# Fitting a minibinder to a Sulfobacillus EthD family reductase

A binder to this mostly helical site faces a mixed chemical problem. Aromatic rings lie close to acidic and amide side chains, and burying a polar group costs energy unless a new partner replaces the water it loses. The target is an EthD family reductase from Sulfobacillus, and the binder is a helical protein of 93 residues.

Target sequence: MVSLFALYRRPADEAAFLDYYRNHHVPLARTMPGLLSLEWGHPSALAPGESAEWYIVAEMRFANRAAMDAALASSEGRAALRDVQQFAGNLVTMRVVNWE

Starting binder: NNFFSKKEKAAYHLLRFRIKNALQRFKDGEIPLKALLALIRIKFSSFKKSLDPDVARKLLKILIKDAFEYMKKEGFSDEDIKIIIKEMLKMLQ

Modelled complex:
Amino acid sequence: MVSLFALYRRPADEAAFLDYYRNHHVPLARTMPGLLSLEWGHPSALAPGESAEWYIVAEMRFANRAAMDAALASSEGRAALRDVQQFAGNLVTMRVVNWE
Amino acid sequence: NNFFSKKEKAAYHLLRFRIKNALQRFKDGEIPLKALLALIRIKFSSFKKSLDPDVARKLLKILIKDAFEYMKKEGFSDEDIKIIIKEMLKMLQ
């Protein structure tokens, strides 16, 4: 099991960002072949009164690393990667987790 | 002619690149108009936050004129140009 995490810093216009993310980017990302699940949300800090480091966290799950690599190399995956650079290029960090 | 800093010029050229890319994606049918308008708001808002308000306003006026000329040259419909320019002008407020 492998997860691709997309971590987004807070944008200047939260409403416009969320509208685009929810209504265009997420539906596009869900078209990737081999994607088992896509879940996203707004993290909060563990301690009350502290701000979260990230505005949005998304987890995309795949059966294994090869399935993830194939998804990202597909026409759908290339489109999703291009899209994230357009709306959030300076805000997004991506990390892979190989679950024990 | 103007006296913008190197940082301000770099920010302008990056915004110009991103806006033209978004306009081309719309023209090519990759994104719908609603998505283009959201991208414009996202990028204009980030730009306004990154600079002195008076400088940002001056540079956005230049960008809007450049975008209008680009859209006319590239054959955007007059209806689409009107809607897009209206959204950009709202961001000057």
């Amino acid at each position: 099991m492998v997860s691709l995490f997309a971590l987004y810093r807070r944008p200047a216009d939260e409403a416009a960002f969320l509208d685009y993310y929810r209504n265009h980017h997420v539906p596009l990302a869900r078209t990737m072949p081999g994607l088992l699940s896509l879940e996203w949300g707004h993290p909060s800090a563990l301690a009350p009164g502290e701000s979260a480091e990230w505005y949005i966290v998304a987890e995309m799950r795949f059966a294994n690393r090869a399935a993830m690599d194939a998804a990202l190399a597909s026409s759908e995956g290339r489109a999703a990667l291009r899209d994230v650079q357009q709306f959030a290029g300076n805000l997004v960090t991506m990390r892979v987790v190989n679950w024990e | 002619n103007n006296f913008f800093s190197k940082k301000e010029k770099a920010a302008y050229h990056l915004l110009r690149f991103r806006i033209k890319n978004a306009l081309q994606r719309f023209k090519d049918g990759e994104i719908p108009l609603k998505a283009l308008l959201a991208l414009i708001r996202i990028k204009f808002s980030s730009f306004k936050k990154s600079l002195d308000p008076d400088v940002a306003r001056k540079l956005l006026k230049i960008l809007i004129k450049d975008a209008f000329e680009y859209m006319k040259k590239e054959g955007f419909s007059d209806e689409d140009i009107k809607i897009i320019i209206k959204e950009m002008l709202k961001m000057l407020q």

Every structure here, and every gain, loss or tie, is a computational estimate rather than a measurement. Each trial edits the running best, which is initially the starting binder, and is compared with it.

## Trial 1: arginine 18 to glutamine, arginine 41 to leucine

How would you characterise the binding outcome of these edits?

Result: Predicted binding is severely impaired. In the starting binder, Arg18 on helix 1 grazes target Gln85 and Gln86, while Arg41 on helix 2 rests against target Ala16. The variant has no reliable docked position. Losing two positive charges near an acid-bearing surface may matter, but the effects cannot be separated.

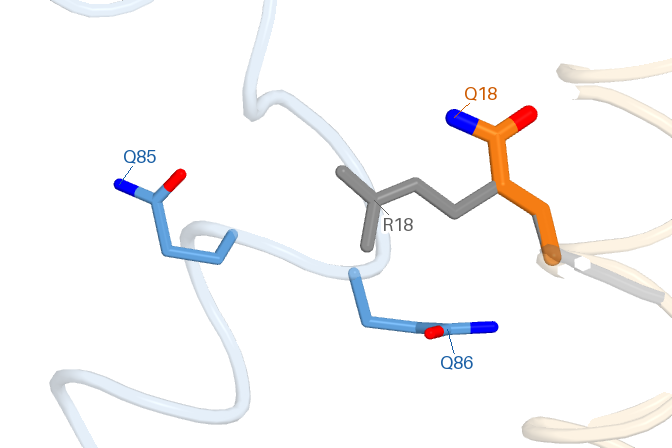
Arginine 18 to glutamine, overlaid on the earlier pose near target Gln85 and Gln86, with the old side chain gray, the new one orange and target residues blue. Here and below, any dashes link polar atoms that lie close in one sampled model; the text counts only contacts that most of the models share.

## Trial 2: alanine 35 to lysine, serine 46 to glutamine

What is the binding verdict on this pair?

Result: Unfavorable, with much weaker binding predicted. On binder helix 2, Ala35 lies against target Tyr20, and Ser46 brushes target Ala12 and Asn90. The variant cannot be placed with confidence. A long, charged lysine plausibly fits poorly where a methyl group meets a ring, though the glutamine may contribute.

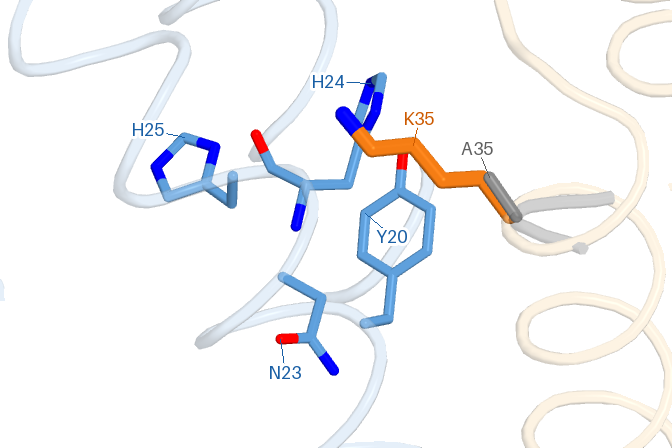
Alanine 35 to lysine, overlaid on the earlier pose near target Tyr20, Asn23 and His24.

## Trial 3: glutamate 30 to asparagine, arginine 41 to glutamine

Would these edits disrupt binding to the target?

Result: Yes, predicted binding is badly disrupted. The binder's loop residue Glu30 only skims target His24, whereas Arg41 leans on target Ala16. No dependable pose remains. Arg41 is replaced here as in trial 1, which casts suspicion on its loss without proving the case.

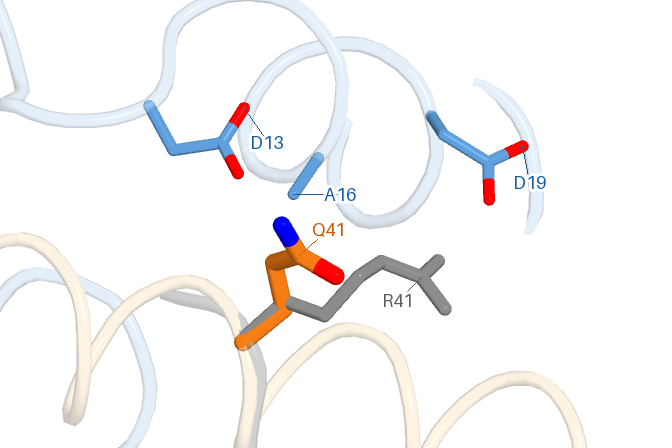
Arginine 41 to glutamine, overlaid on the earlier pose near target Asp13, Ala16 and Asp19.

## Trial 4: alanine 10 to lysine, leucine 14 to aspartate, leucine 39 to glutamine

Is this variant a gain or a loss for binding?

Result: Seemingly a loss, by prediction. Binder positions 10 and 14, on helix 1, make no lasting target contact before or after. On helix 2, Gln39 keeps leucine's contacts with target Tyr20 and Phe87 and adds a hydrogen bond to Tyr20, while binder Ala35 gains target His24. The bond may not repay the cost of burying an amide among rings, or the other edits may unsettle helix 1.

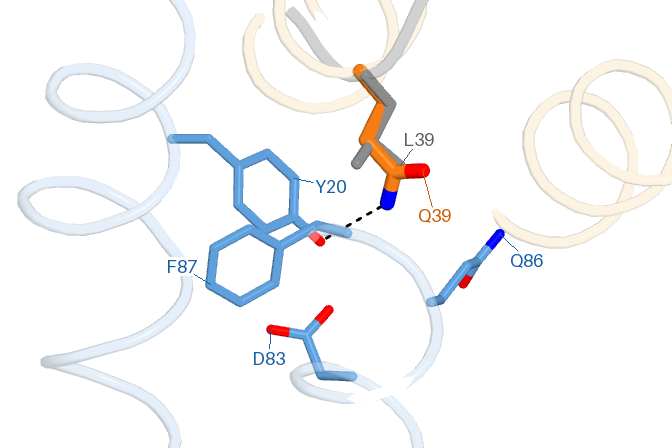
Leucine 39 to glutamine, with target Tyr20, Asp83, Gln86 and Phe87.

## Trial 5: lysine 43 to leucine, methionine 91 to valine

How does this variant bind compared with the running best?

Result: It is predicted to bind more tightly, and both edits carry forward. Lys43, on binder helix 2, hydrogen-bonds to the backbone of target Gln86 and lies against Phe87; Leu43 merely grazes Gln86. However, binder Ile42 now reaches target Phe87, and Ala35 reaches target His24. Position 91, on helix 4, stays clear of the target. Removing a charge beside a ring may let helix 2 settle better, though neither edit is tested alone.

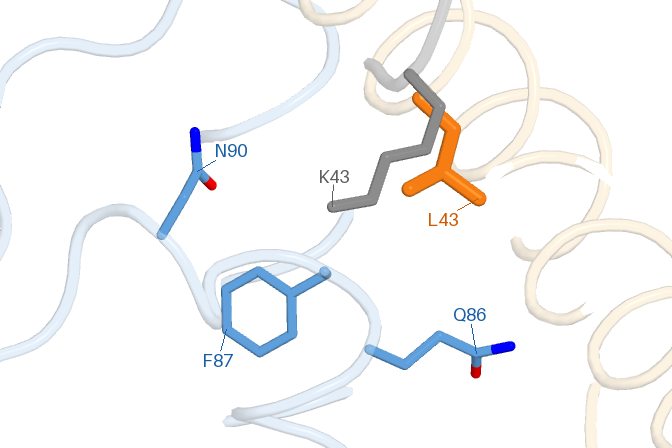
Lysine 43 to leucine, with target Gln86, Phe87 and Asn90.

## Trial 6: alanine 35 to aspartate, arginine 41 to glutamate, serine 46 to threonine

How would you characterise binding after these edits?

Result: It is greatly impaired in the prediction. In the running best, Ala35 nestles against target Tyr20 and His24, Arg41 forms a salt bridge with target Asp13, and Ser46 brushes target Ala12 and Asn90. The variant finds no convincing pose. Likely liabilities are a carboxylate pressed against rings and another facing the target's own acid.

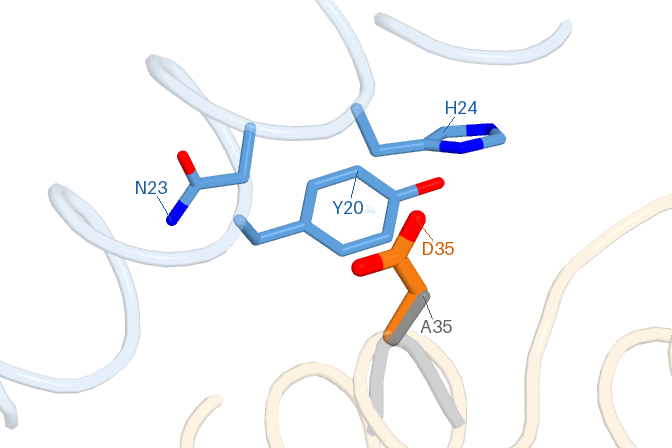
Alanine 35 to aspartate, overlaid on the earlier pose near target Tyr20, Asn23 and His24.

## Trial 7: isoleucine 31 to asparagine, isoleucine 42 to valine

What is the verdict on these two edits?

Result: Unfavorable, with weaker binding expected. In the binder's loop, Asn31 gives up isoleucine's contact with target His24. On helix 2, the shorter Val42 keeps target Ala16, Phe17 and Tyr20 but misses Phe87. Binder Ala35 also loses target Tyr20, and Arg41 loses target Asp13 and Ala16. Binder Glu30 gains a salt bridge to target Arg82, but binder Arg25 nears that same positive charge. Reduced nonpolar packing probably outweighs the gain.

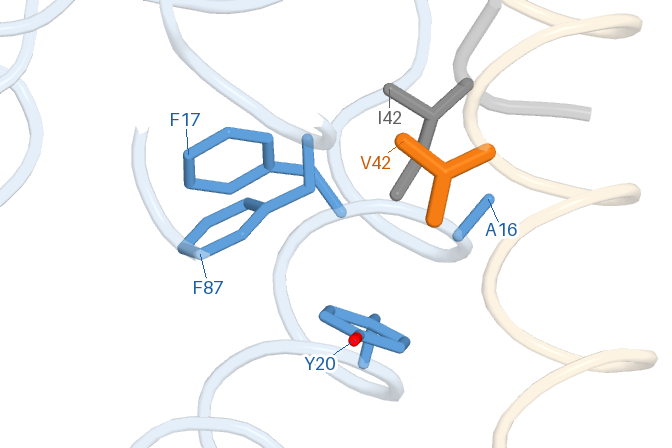
Isoleucine 42 to valine, with target Ala16, Phe17, Tyr20 and Phe87.

## Trial 8: alanine 35 to leucine, lysine 49 to histidine

Would this pair disrupt binding?

Result: Yes, severely, according to the prediction. Binder Ala35 sits against target Tyr20 and His24, and Lys49, farther along helix 2, touches target Ala12. The variant's placement is uncertain. Leucine is nonpolar, so if position 35 is responsible, bulk is the likely problem.

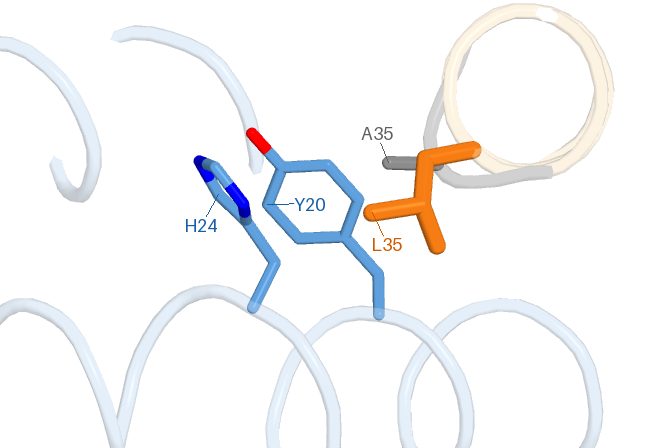
Alanine 35 to leucine, with target Tyr20 and His24.

## Trial 9: arginine 25 to lysine, leucine 43 to tyrosine, serine 46 to aspartate

Do these edits amount to a gain or a loss?

Result: Seemingly a large loss in predicted binding. Arg25, on binder helix 1, forms a salt bridge with target Asp83 and a hydrogen bond with Gln86. Binder Leu43 and Ser46 touch the target only lightly. No trustworthy pose emerges. Lysine lacks arginine's broad hydrogen-bonding head, tyrosine adds bulk and aspartate adds negative charge, and any of these could be responsible.

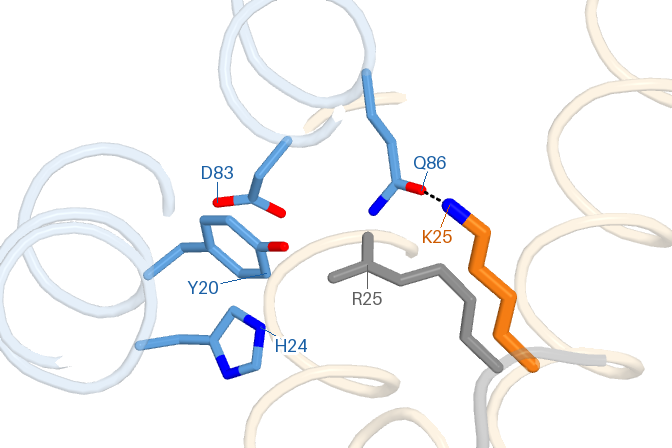
Arginine 25 to lysine, with target Tyr20, His24, Asp83 and Gln86.

## Trial 10: alanine 35 to aspartate, arginine 41 to alanine

How does binding compare with that of the running best?

Result: It is modelled as far weaker, with no reliable pose. The edits put a charge where binder Ala35 meets target Tyr20 and His24, and remove the side chain that reaches target Asp13 and Ala16. Since alanine is neutral, the charge reversal at position 41 in trial 6 is not needed for such a collapse.

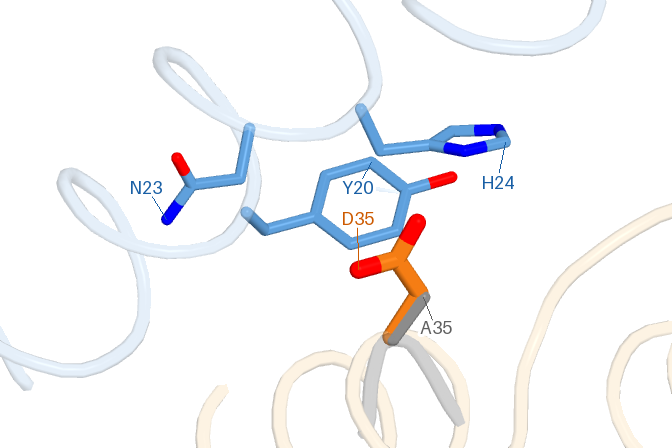
Alanine 35 to aspartate, overlaid on the earlier pose beside target Tyr20, Asn23 and His24.

## Trial 11: isoleucine 31 to leucine, leucine 39 to methionine, serine 46 to asparagine

How would you characterise the outcome of these three edits?

Result: Predicted binding improves, and all three carry forward. Binder Leu31 keeps target His24 and adds Tyr20. Binder Met39 keeps target Tyr20 and Phe87 and adds Gln86. Where serine only brushed the surface, Asn46 hydrogen-bonds to the backbone of target Ala12. Reshaped nonpolar side chains seem to cover the rings better while a polar one secures the edge, but the credit cannot be divided.

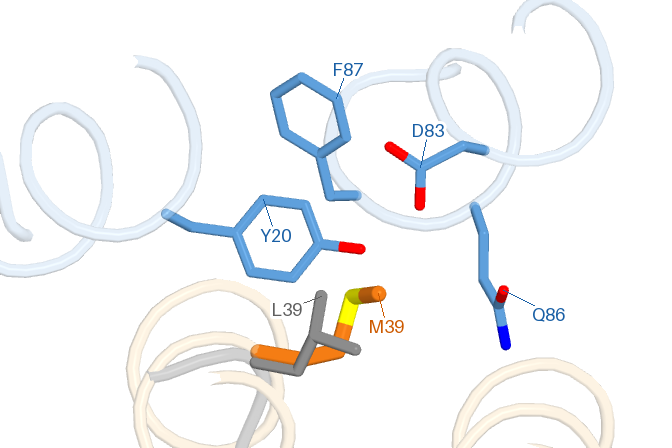
Leucine 39 to methionine, with target Tyr20, Asp83, Gln86 and Phe87.

## Trial 12: phenylalanine 17 to glutamate, lysine 34 to arginine

What is the binding verdict here?

Result: Favorable, with stronger binding predicted, so both edits join the running best. Binder position 17, on helix 1, has no stable target contact in either form. On helix 2, Lys34 hardly reaches target Asp19, whereas Arg34 forms a salt bridge with it. Binder Arg41 also switches from target Asp13 to Asp19. This pairing is a plausible source of the gain, although Glu17 could act indirectly.

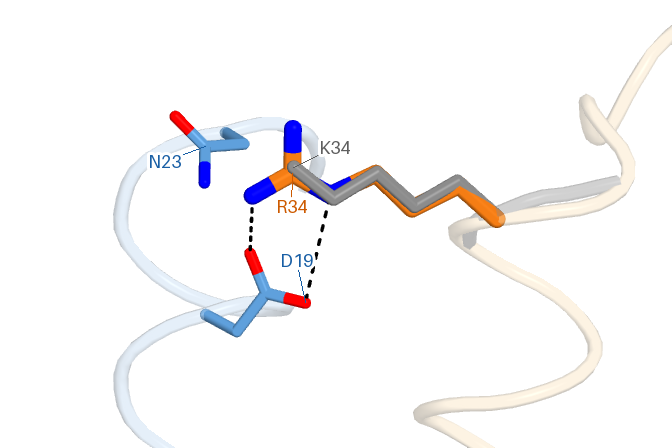
Lysine 34 to arginine, with target Asp19 and Asn23.

## Trial 13: asparagine 1 to serine, arginine 18 to lysine

Would these substitutions disrupt binding?

Result: No, predicted binding looks undisturbed, and the running best stays as it is. The binder's first residue remains off the interface. Arg18 hydrogen-bonds to the backbone of target Gln85 and rests on Gln86, while Lys18 only skims these and Gly89. Binder Glu30 gains a salt bridge with target Arg82, and Arg41 returns from target Asp19 to Asp13. The hydrogen bond thus appears dispensable, or its loss is offset.

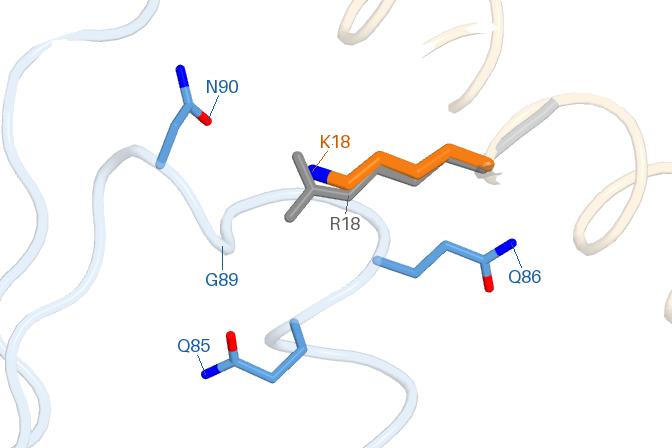
Arginine 18 to lysine, with target Gln85, Gln86, Gly89 and Asn90.

## Trial 14: alanine 35 to serine, methionine 39 to glutamine

Is this pair a gain or a loss?

Result: Seemingly a loss in computed binding. Binder Ser35 still meets target Tyr20 and His24. Gln39 retains methionine's contacts and adds hydrogen bonds to target Tyr20 and Gln86. Binder Arg25 gains a hydrogen bond to target His24, and Arg41 trades target Asp19 for Asp13. As in trial 4, extra hydrogen bonds accompany a poorer result, suggesting that this patch prefers nonpolar partners.

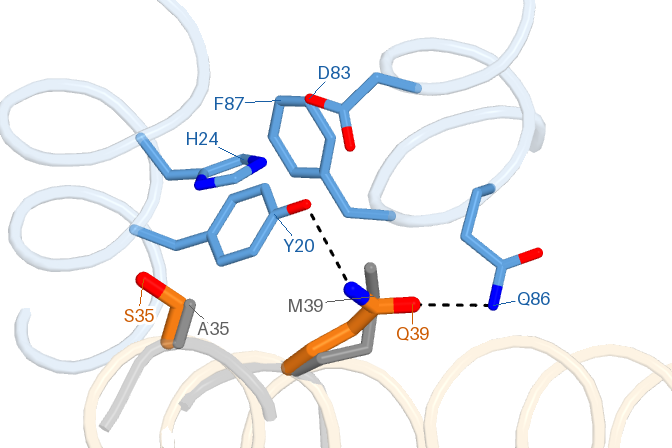
Methionine 39 to glutamine and alanine 35 to serine, with target Tyr20, His24, Asp83, Gln86 and Phe87.

## Trial 15: glutamate 30 to methionine, alanine 35 to isoleucine

How does this variant bind relative to the running best?

Result: Far more weakly, the prediction says. Binder Met30 skims target His24 as glutamate does, and Ile35 still touches target Tyr20 and His24. Binder Arg25 gains a hydrogen bond to His24, but Leu31 loses target Tyr20 and Arg41 loses its bridge to target Asp19. The branched side chain may act as a wedge, pushing its neighbours away from the target.

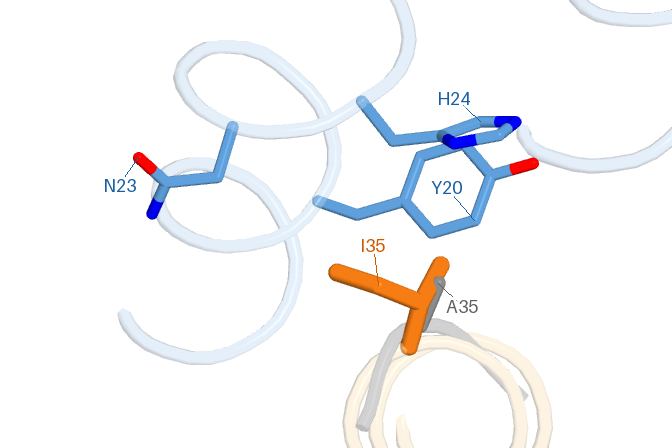
Alanine 35 to isoleucine, with target Tyr20, Asn23 and His24.

## Trial 16: arginine 34 to glycine, alanine 35 to valine, alanine 38 to valine

How would you characterise the effect on binding?

Result: Predicted binding is heavily impaired. Binder Gly34 forfeits the salt bridge to target Asp19. Val35 keeps target Tyr20 and His24, but Val38 meets target Ala16 instead of Tyr20. Binder Arg18 loses its packing against target Gln86, Leu31 loses target Tyr20, and Arg41 loses target Asp19. Crowding and lost charge pairing probably combine, and glycine and valine also suit helices less well than the residues they replace.

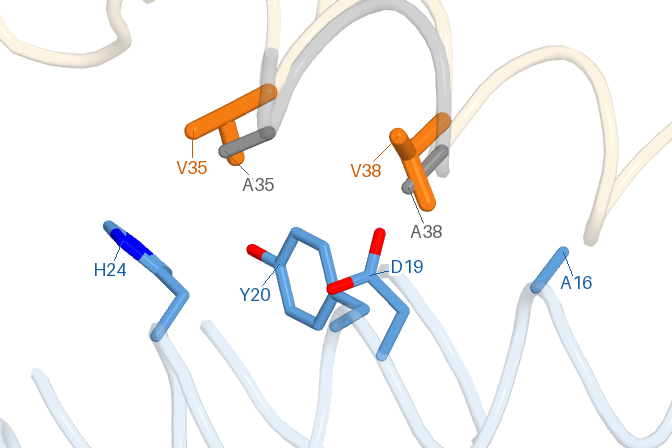
Alanine 38 to valine and alanine 35 to valine, with target Ala16, Asp19, Tyr20 and His24.

## The overall best design

The best design comes from trial 12 and carries the edits of trials 5, 11 and 12. It is predicted to bind far better than the starting binder, with a confidently modelled interface.

Final binder: NNFFSKKEKAAYHLLRERIKNALQRFKDGELPLRALLAMIRILFSNFKKSLDPDVARKLLKILIKDAFEYMKKEGFSDEDIKIIIKEMLKVLQ

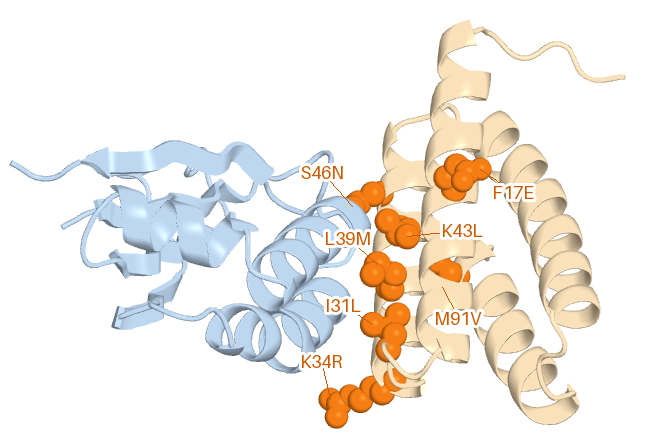
The final complex, with the target pale blue, the binder pale orange and side chains that differ from the start as orange spheres.

## What this target wants from a binder

The predictions favor a nonpolar centre around target Tyr20, His24 and Phe87, supplied by binder Leu31, Ala35, Ala38, Met39 and Ile42. Positions 31, 39 and 42 appear to need sizeable hydrophobic side chains. Position 35 seems to need alanine, since every variant that replaces it fares worse, and the more limited evidence at 38 also favors staying small.

Around that centre, the predictions favor arginines facing acids: binder Arg25 with target Asp83, and Arg34 and Arg41 with target Asp19. Every variant lacking Arg41 loses its pose. At the edges, binder Asn46 bonds to the backbone of target Ala12, position 18 tolerates lysine, and position 43 can do without its charge.

The changes to avoid are bulk or charge at binder position 35, glutamine at 39 even when it adds hydrogen bonds, and removal of the arginines that pair with acids. Because every trial combines edits, these preferences are inferences from computed patterns.